A binder for this site had to cover an exposed stretch of β-sheet where small hydrophobic patches lie among acidic and basic side chains, so any group that buried one also had to live beside the others. The target was a putative thioesterase domain-containing protein from Xanthomonadales.

Target sequence: MNANDSAATALESHIRGTIPLADAMDLKLRRYTGDLLEMTAPLAPNVNDKGCAFGGSMASLLTLAGWGLIELGLRAEGQDCDIYVGNSELRYQEPVWGELRGIARFVESDALARLAHALRSRGKGHIDVVCEIVGKQRPATLLTARFFARLRGK

The starting design, a 90-residue minibinder: GLSEKAQEYAREVRERVAASGLDLSLSIFFVPESDALSVIVRLNSKKSRRLRVLYFALKEGEDTEETLNKIMKQIRKVAAGDDDDDDDDF

The predicted pose of the binder on its target:
């Protein structure tokens, strides 16, 4: 198991152990590459009154995926931070009739390095992510978000 | 493969946007889960901070110039403020 896999496993256990709603969603952290994080959740505990995925579950999964991508990236930089979602925009494009597959990416390739620098110099910073629920020919749900990070204890 | 083609599109799109005088920033990714190019447009204007995410399915054998023209057309629509929602009734 490589360092990214170990970090992902530990983060999944932390999320599910400390956020009751995340445990109820039965989320799993499937992949972390440094540039990408994938989380999944089964349909059954996340079903709406129509038999497809609950929009609130999709929003939660994508927000957690974006948060987790940043958290793992900052941990790899040796930064111990509080991370909060600031602004987000969701677009629901098609219903999801099966497993929710949420994938988070940094909008800009140098964004994590710039955030790490801001944290070292000012103790706080922000970063943009794009997240999607995998769809057939386009994202089933799209989230764009700005997160804020602040050095813990500052 | 399609990943290499996506890199070619990304380079060409950036060059055309730079030449166009459009005041925007681009982030471009290949999305292997759907063989698609994701083009994220940020307008640099003071009145808009909104990210617009454009999505283009890629196929083997597509005409490169035609595909680039399609991508540029959508980028120009975003820059002009013509990012319409579907208005279909439910």
């Amino acid at each position: 198991m490589n360092a990214n896999d170990s970090a992902a496993t530990a983060l999944e256990s932390h999320i599910r152990g400390t956020i009751p709603l995340a445990d109820a969603m039965d989320l799993k952290l499937r992949r972390y590459t440094g540039d990408l994080l994938e989380m999944t959740a089964p349909l059954a505990p996340n079903v709406n009154d129509k038999g497809c995925a609950f929009g609130g579950s999709m929003a939660s999964l994508l927000t957690l995926a974006g948060w987790g991508l940043i958290e793992l990236g900052l941990r790899a930089e040796g930064q111990d931070c509080d991370i909060y979602v600031g602004n987000s925009e969701l677009r629901y494009q098609e219903p999801v009739w099966g497993e929710l597959r949420g994938i988070a990416r940094f909008v800009e390739s140098d964004a994590l390095a710039r955030l790490a620098h801001a944290l070292r110099s000012r103790g706080k910073g922000h970063i943009d992510v794009v997240c999607e629920i995998v769809g057939k020919q386009r994202p089933a749900t799209l989230l764009t978000a700005r997160f804020f990070a602040r050095l813990r204890g500052k | 493969g399609l990943s290499e083609k996506a890199q070619e599109y990304a380079r060409e799109v950036r060059e055309r946007v730079a030449a166009s005088g459009l005041d925007l920033s681009l982030s471009i990714f290949f999305v292997p889960e759907s063989d698609a190019l994701s083009v994220i447009v940020r307008l640099n204007s003071k009145k808009s901070r909104r990210l617009r995410v454009l999505y283009f399915a890629l196929k083997e054998g597509e005409d490169t110039e035609e595909t680039l023209n399609k991508i540029m057309k959508q980028i120009r629509k975003v820059a002009a403020g013509d990012d319409d929602d579907d208005d279909d009734d439910f």

Every structure and binding effect described here was predicted by computation, not measured. Each step mutated the template, the best design so far, and was compared with it. Mutated positions belong to the binder, and the residues they touched belong to the target.

Step 1 changed F to M at position 29, P to I at 32, I to H at 40 and R to Y at 50. F29 had packed against target R105 and V107, P32 had grazed R105, I40 had covered V107 and V130, and R50 had formed a salt bridge with E89. Predicted effect on affinity: strongly detrimental. No reliable pose emerged. Placing polar histidine over the valines may have contributed, but no mutation was isolated.

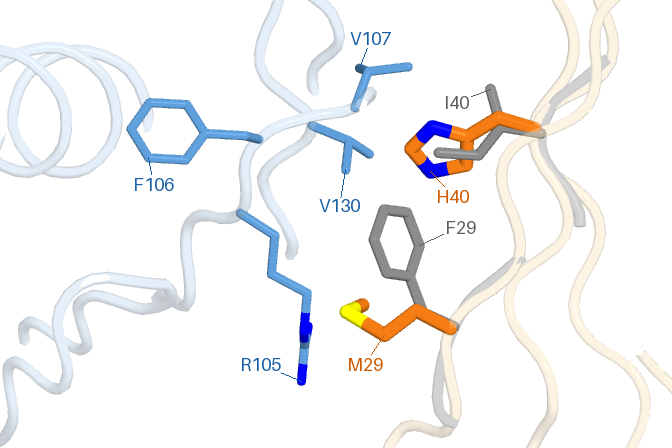
F to M at 29 and I to H at 40, overlaid on the earlier pose near target R105, V107 and V130, with old side chains gray, new ones orange and target residues blue. Each close-up shows one of several predicted models, with close polar atoms joined by dashes; the text goes by what most predictions agree on, which may be fewer bonds.

Step 2 changed V to R at position 53, in the third strand, where valine had rested on target L142. The modelled interaction lost much of its strength, and the binder could not be placed with confidence. A long, charged side chain probably suited this hydrophobic spot poorly.

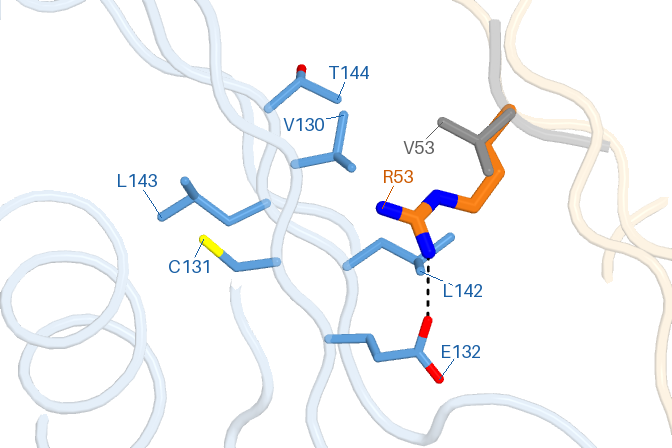
V to R at 53, near target V130, E132 and L142.

Step 3 changed S to V at position 27, S to Y at 34, R to F at 49 and R to K at 50. S27 had touched target V107 and hydrogen-bonded to its backbone, S34 had brushed K136, R49 had lacked a steady partner, and R50 had paired with E89. The set was predicted to strengthen binding and became the template.

The pose shifted. Y34 lay along the target loop from K136 to P139, hydrogen-bonding to E132 and the G135 backbone, while F49 packed against D128, A145 and R146. V27 made only glancing contact and K50 nothing steady. Binder V53 gained V130, F29 left the interface, and E33 lost its salt bridge to target R31. The two aromatic rings, burying surface from binder loops, plausibly outweighed the losses, though neither was tested alone.

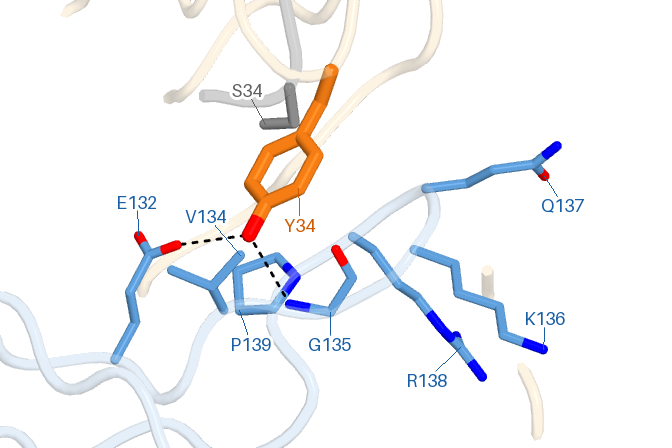
S to Y at 34, beside target E132 and the loop from V134 to P139.

Step 4 changed Y to F at position 34, L to V at 51, R to H at 52 and F to R at 90. Y34 had held target E132 and the nearby loop, L51 had covered V107 and T144, R52 had paired with E89, and F90 had touched Q93 and R138. These changes greatly decreased predicted affinity, leaving no trustworthy pose. Losing the tyrosine hydroxyl and shortening the leucine were both possible causes.

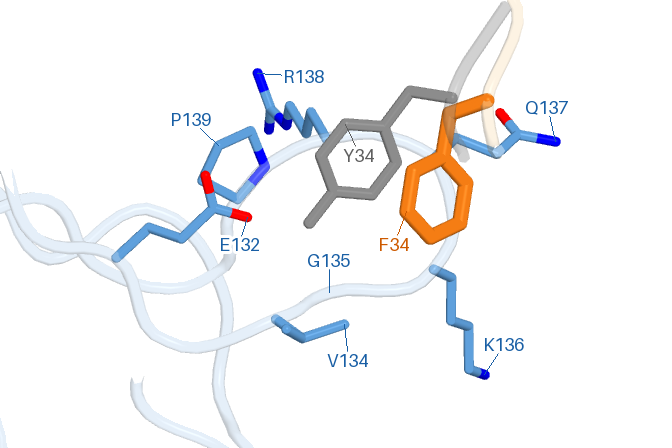
Y to F at 34, overlaid on the earlier pose near target E132, G135 and P139.

Step 5 changed R to E at position 42, F to Y at 49, L to V at 51 and R to Q at 52. R42 had formed salt bridges with target E108 and D128, F49 had lain against D128, A145 and R146, and L51 and R52 had the same partners as before. The expected effect on affinity was severely detrimental, and the pose was unresolved. Glutamate at 42 would have faced the carboxylates that arginine had balanced, a likely source of repulsion.

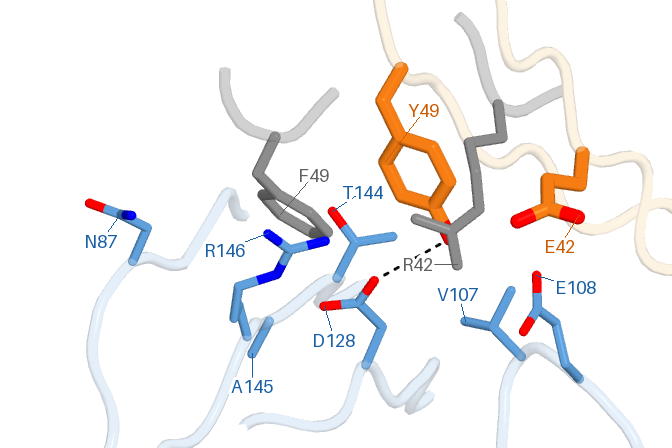
R to E at 42 and F to Y at 49, near target E108, D128 and R146.

Step 6 changed F to R at position 29, in the first strand, where phenylalanine no longer had a steady partner. The variant's predicted interaction gained strength, and it became the template. R29 packed against target R105 despite their like charges, and binder I40 picked up V130. Guanidinium groups can stack, and arginine tolerates solvent better than phenylalanine, which may explain the gain.

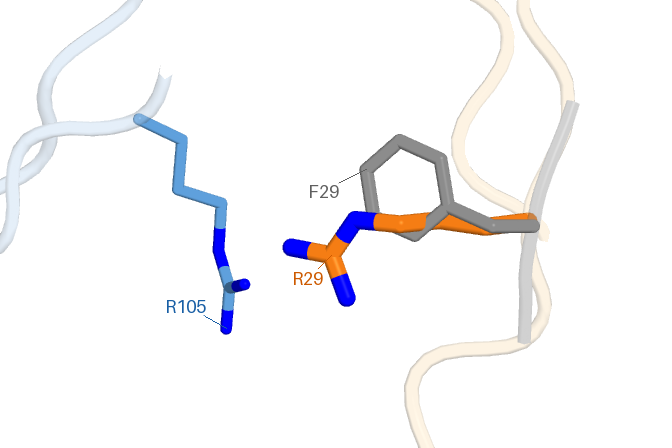
F to R at 29, beside target R105.

Step 7 changed R to Q at position 29, R to H at 52, V to I at 53 and Y to W at 55. R29 had touched target R105, R52 had met E89 and R91, V53 had covered V130 and L142, and Y55 had hydrogen-bonded to E132 while resting on P139. Binding was predicted to weaken sharply, with no dependable pose. The larger residues at 53 and 55 may have crowded the sheet.

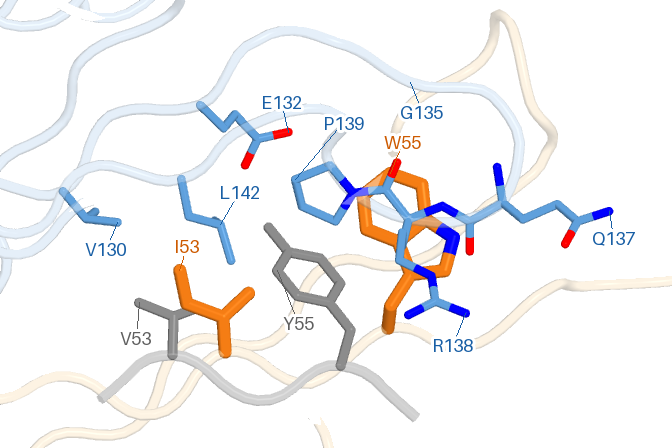
Y to W at 55 and V to I at 53, near target V130, E132, P139 and L142.

Step 8 changed R to L at position 42 and Y to F at 55, where the old residues had bonded to target E108 and D128, and to E132, respectively. The pair decreased the binder's computed affinity. L42 packed against V107, F55 lay on R138 and P139, and binder I40 moved from V130 to V107. Nonpolar contact apparently did not repay the loss of partners for the target's carboxylates.

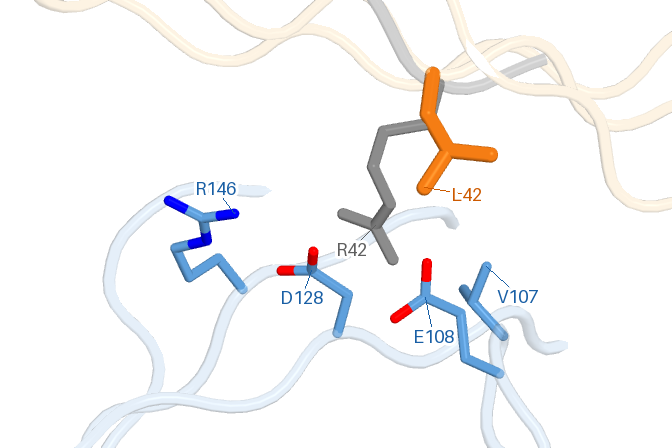
R to L at 42, near target V107, E108 and D128.

Step 9 changed F to R at position 49 and L to W at 51. F49 had spread over target N87, D128 and T144 to R146, while L51 had touched V107 and T144, with a backbone hydrogen bond to the latter. Predicted effect on affinity: strongly detrimental. R49 merely brought positive charge near R146. W51 reached V107, D128, V130 and T144 but lacked the backbone bond, and binder Y34 lost its bond to E132. The bulky indole may have displaced the strand, although losing the phenylalanine could have mattered as much.

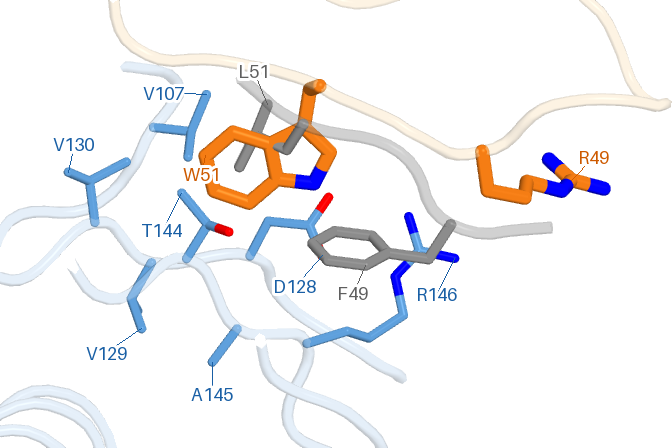
L to W at 51 and F to R at 49, near target V107, V130, T144 and R146.

Step 10 changed E to A at position 8, in the first helix, and S to T at 25, in the first strand. Neither had touched the target steadily. The modelled interaction grew stronger, and both mutations entered the template. A8 stayed clear and T25 only brushed target E108, so contacts did not explain the gain. Alanine favors helices and threonine favors strands, so the fold may have been steadied.

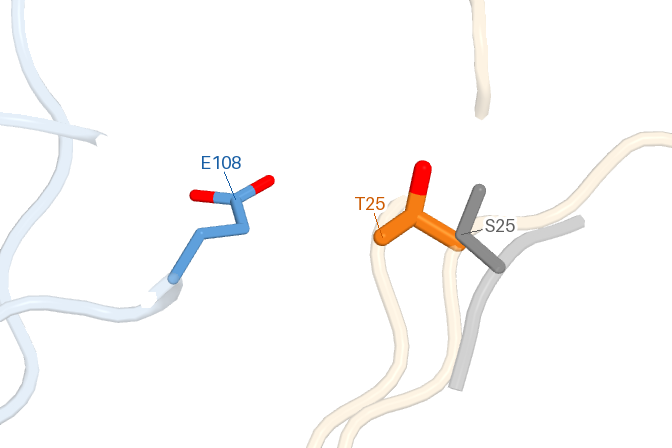
S to T at 25, near target E108.

Step 11 changed Q to K at position 7, a helical residue with no lasting target contact. Binding was predicted to stay about the same, and the template was kept. Lysine found no partner either, so its charge presumably mattered little.

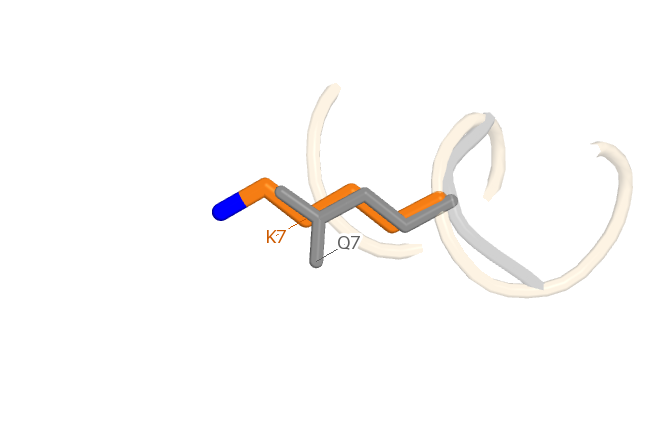
Q to K at 7, with no target residue close enough to draw.

Step 12 changed R to Y at position 42, F to T at 49, D to Q at 89 and F to E at 90. R42 had paired with target E108 and D128, F49 had covered the patch around A145, D89 had grazed R138, and F90 had packed against it. The changes greatly lowered expected affinity. Y42 touched V107 and hydrogen-bonded to D128, but the other new residues held nothing, and binder I40 and L51 lost valine contacts. Giving up salt bridges and aromatic packing together probably loosened the hydrophobic center.

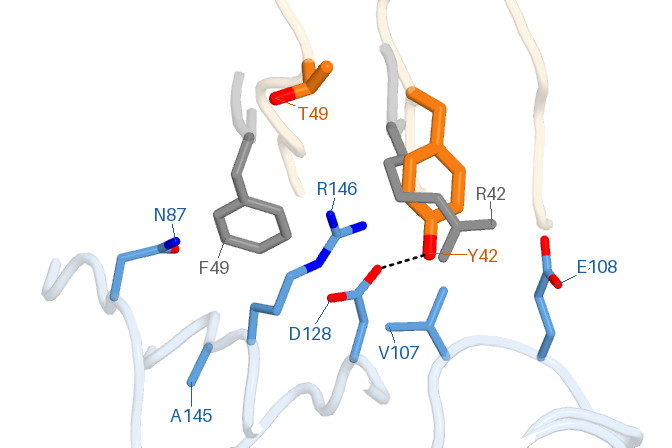
R to Y at 42 and F to T at 49, near target V107, D128 and A145.

Step 13 changed K to R at position 73, in the second helix, where lysine had no steady partner. Effect on affinity: essentially none expected, so the template stood. Arginine preserved the charge and likewise stayed off the target.

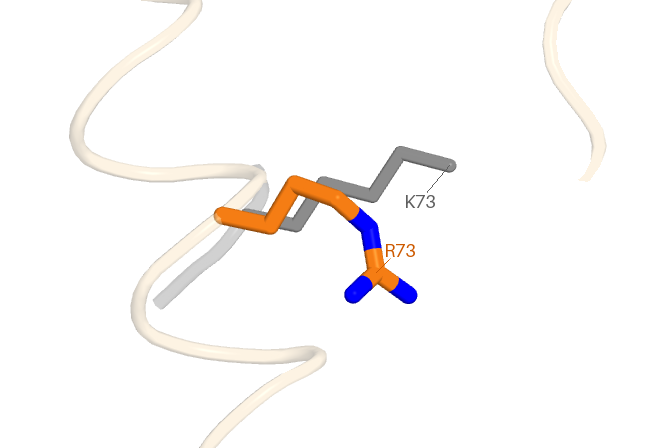
K to R at 73, with no target residue within drawing range.

Step 14 changed R to A at position 52, T to P at 64, D to E at 85 and F to N at 90. R52 had paired with target E89, F90 had touched R138, and the others had made no lasting contact. The predicted interaction roughly kept its strength, and the template was retained. A52 grazed T144, E85 packed against target R91, and P64 and N90 were unengaged. Binder K50 took over the salt bridge to E89, which may have compensated for losing R52.

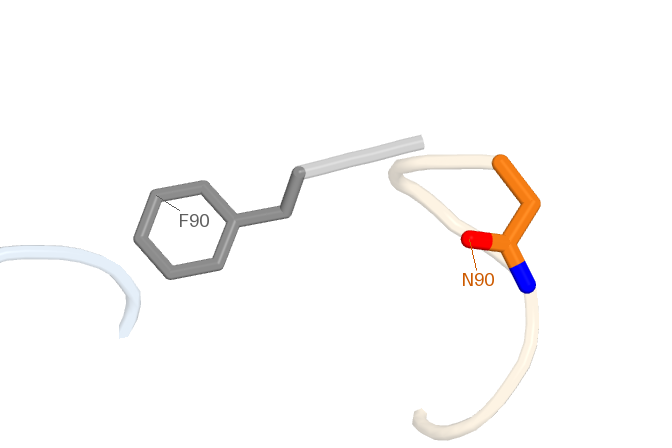
F to N at 90, with the old binder overlaid on the new pose and no target residue close enough to draw.

Step 15 changed V to L at position 27, R to A at 42, F to D at 49 and R to H at 52. V27 had rested on target V107, R42 had paired with E108 and D128, F49 had covered the A145 patch, and R52 had paired with E89. Binding was predicted to be far weaker, and no credible pose was found. Removing R42 while adding a carboxylate near D128 probably left too much negative charge together.

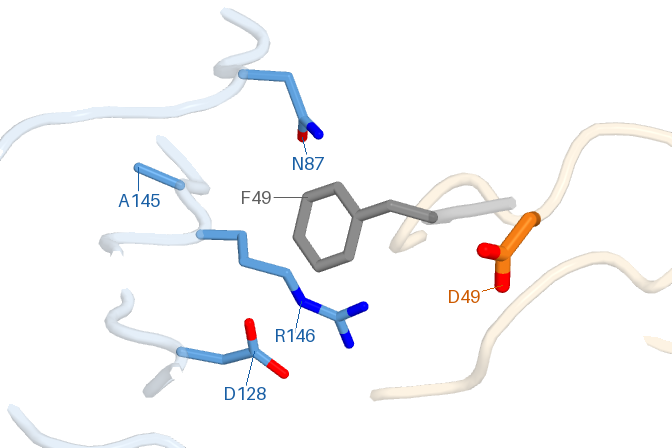
F to D at 49, near target N87, D128, A145 and R146.

Step 16 changed R to F at position 29, Y to S at 34, F to R at 49 and T to P at 64. R29 had touched target R105, Y34 had held E132 and the nearby loop, F49 had covered the A145 patch, and T64 had been unengaged. Computed affinity fell steeply, and the pose was uncertain. Reverting 29, 34 and 49 to their starting residues likely removed much of the binder's grip.

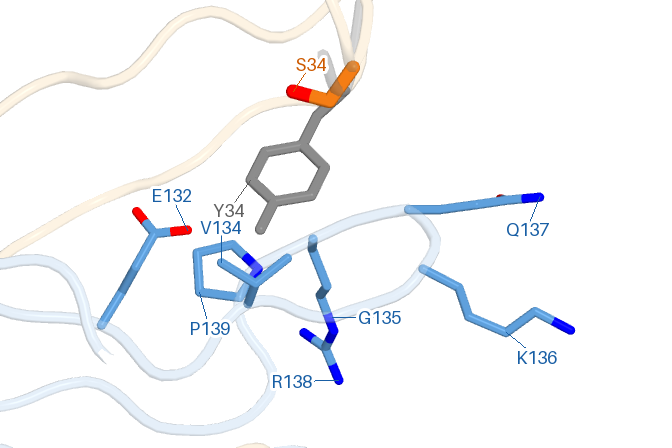
Y to S at 34, overlaid on the earlier pose near target E132 and K136 to P139.

The best design was the template from step 10, carrying the mutations of steps 3, 6 and 10. Its modelled interface was confident, and it was predicted to bind far better than the start.

Final sequence: GLSEKAQAYAREVRERVAASGLDLTLVIRFVPEYDALSVIVRLNSKKSFKLRVLYFALKEGEDTEETLNKIMKQIRKVAAGDDDDDDDDF

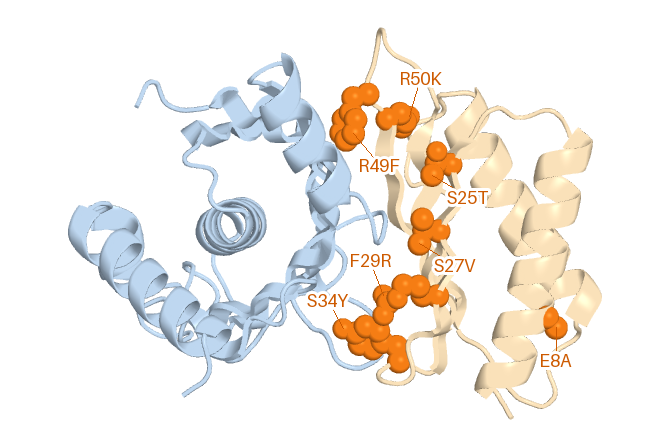
The whole final complex, with the target pale blue, the binder pale orange and side chains that differ from the start as orange spheres.

The predictions favored a center of modest aliphatic side chains, with binder V27, I40, L51 and V53 covering target V107 and V130, and L51 hydrogen-bonding to T144 through its backbone. Aromatic residues flanked it: F49 on the patch around A145, and Y34 and Y55 on the P139 loop, with their hydroxyls available to E132. They also favored arginine at 42 facing E108 and D128, and at 29 against R105. Target E89 could apparently be served from either 50 or 52, and F90 seemed dispensable.

The clearest thing to avoid was arginine at 53. Variants that resized L51, dropped the hydroxyl at 34 or 55, or replaced R42 or F49 were also predicted to bind less well, though each carried other mutations, so those preferences remained inferences.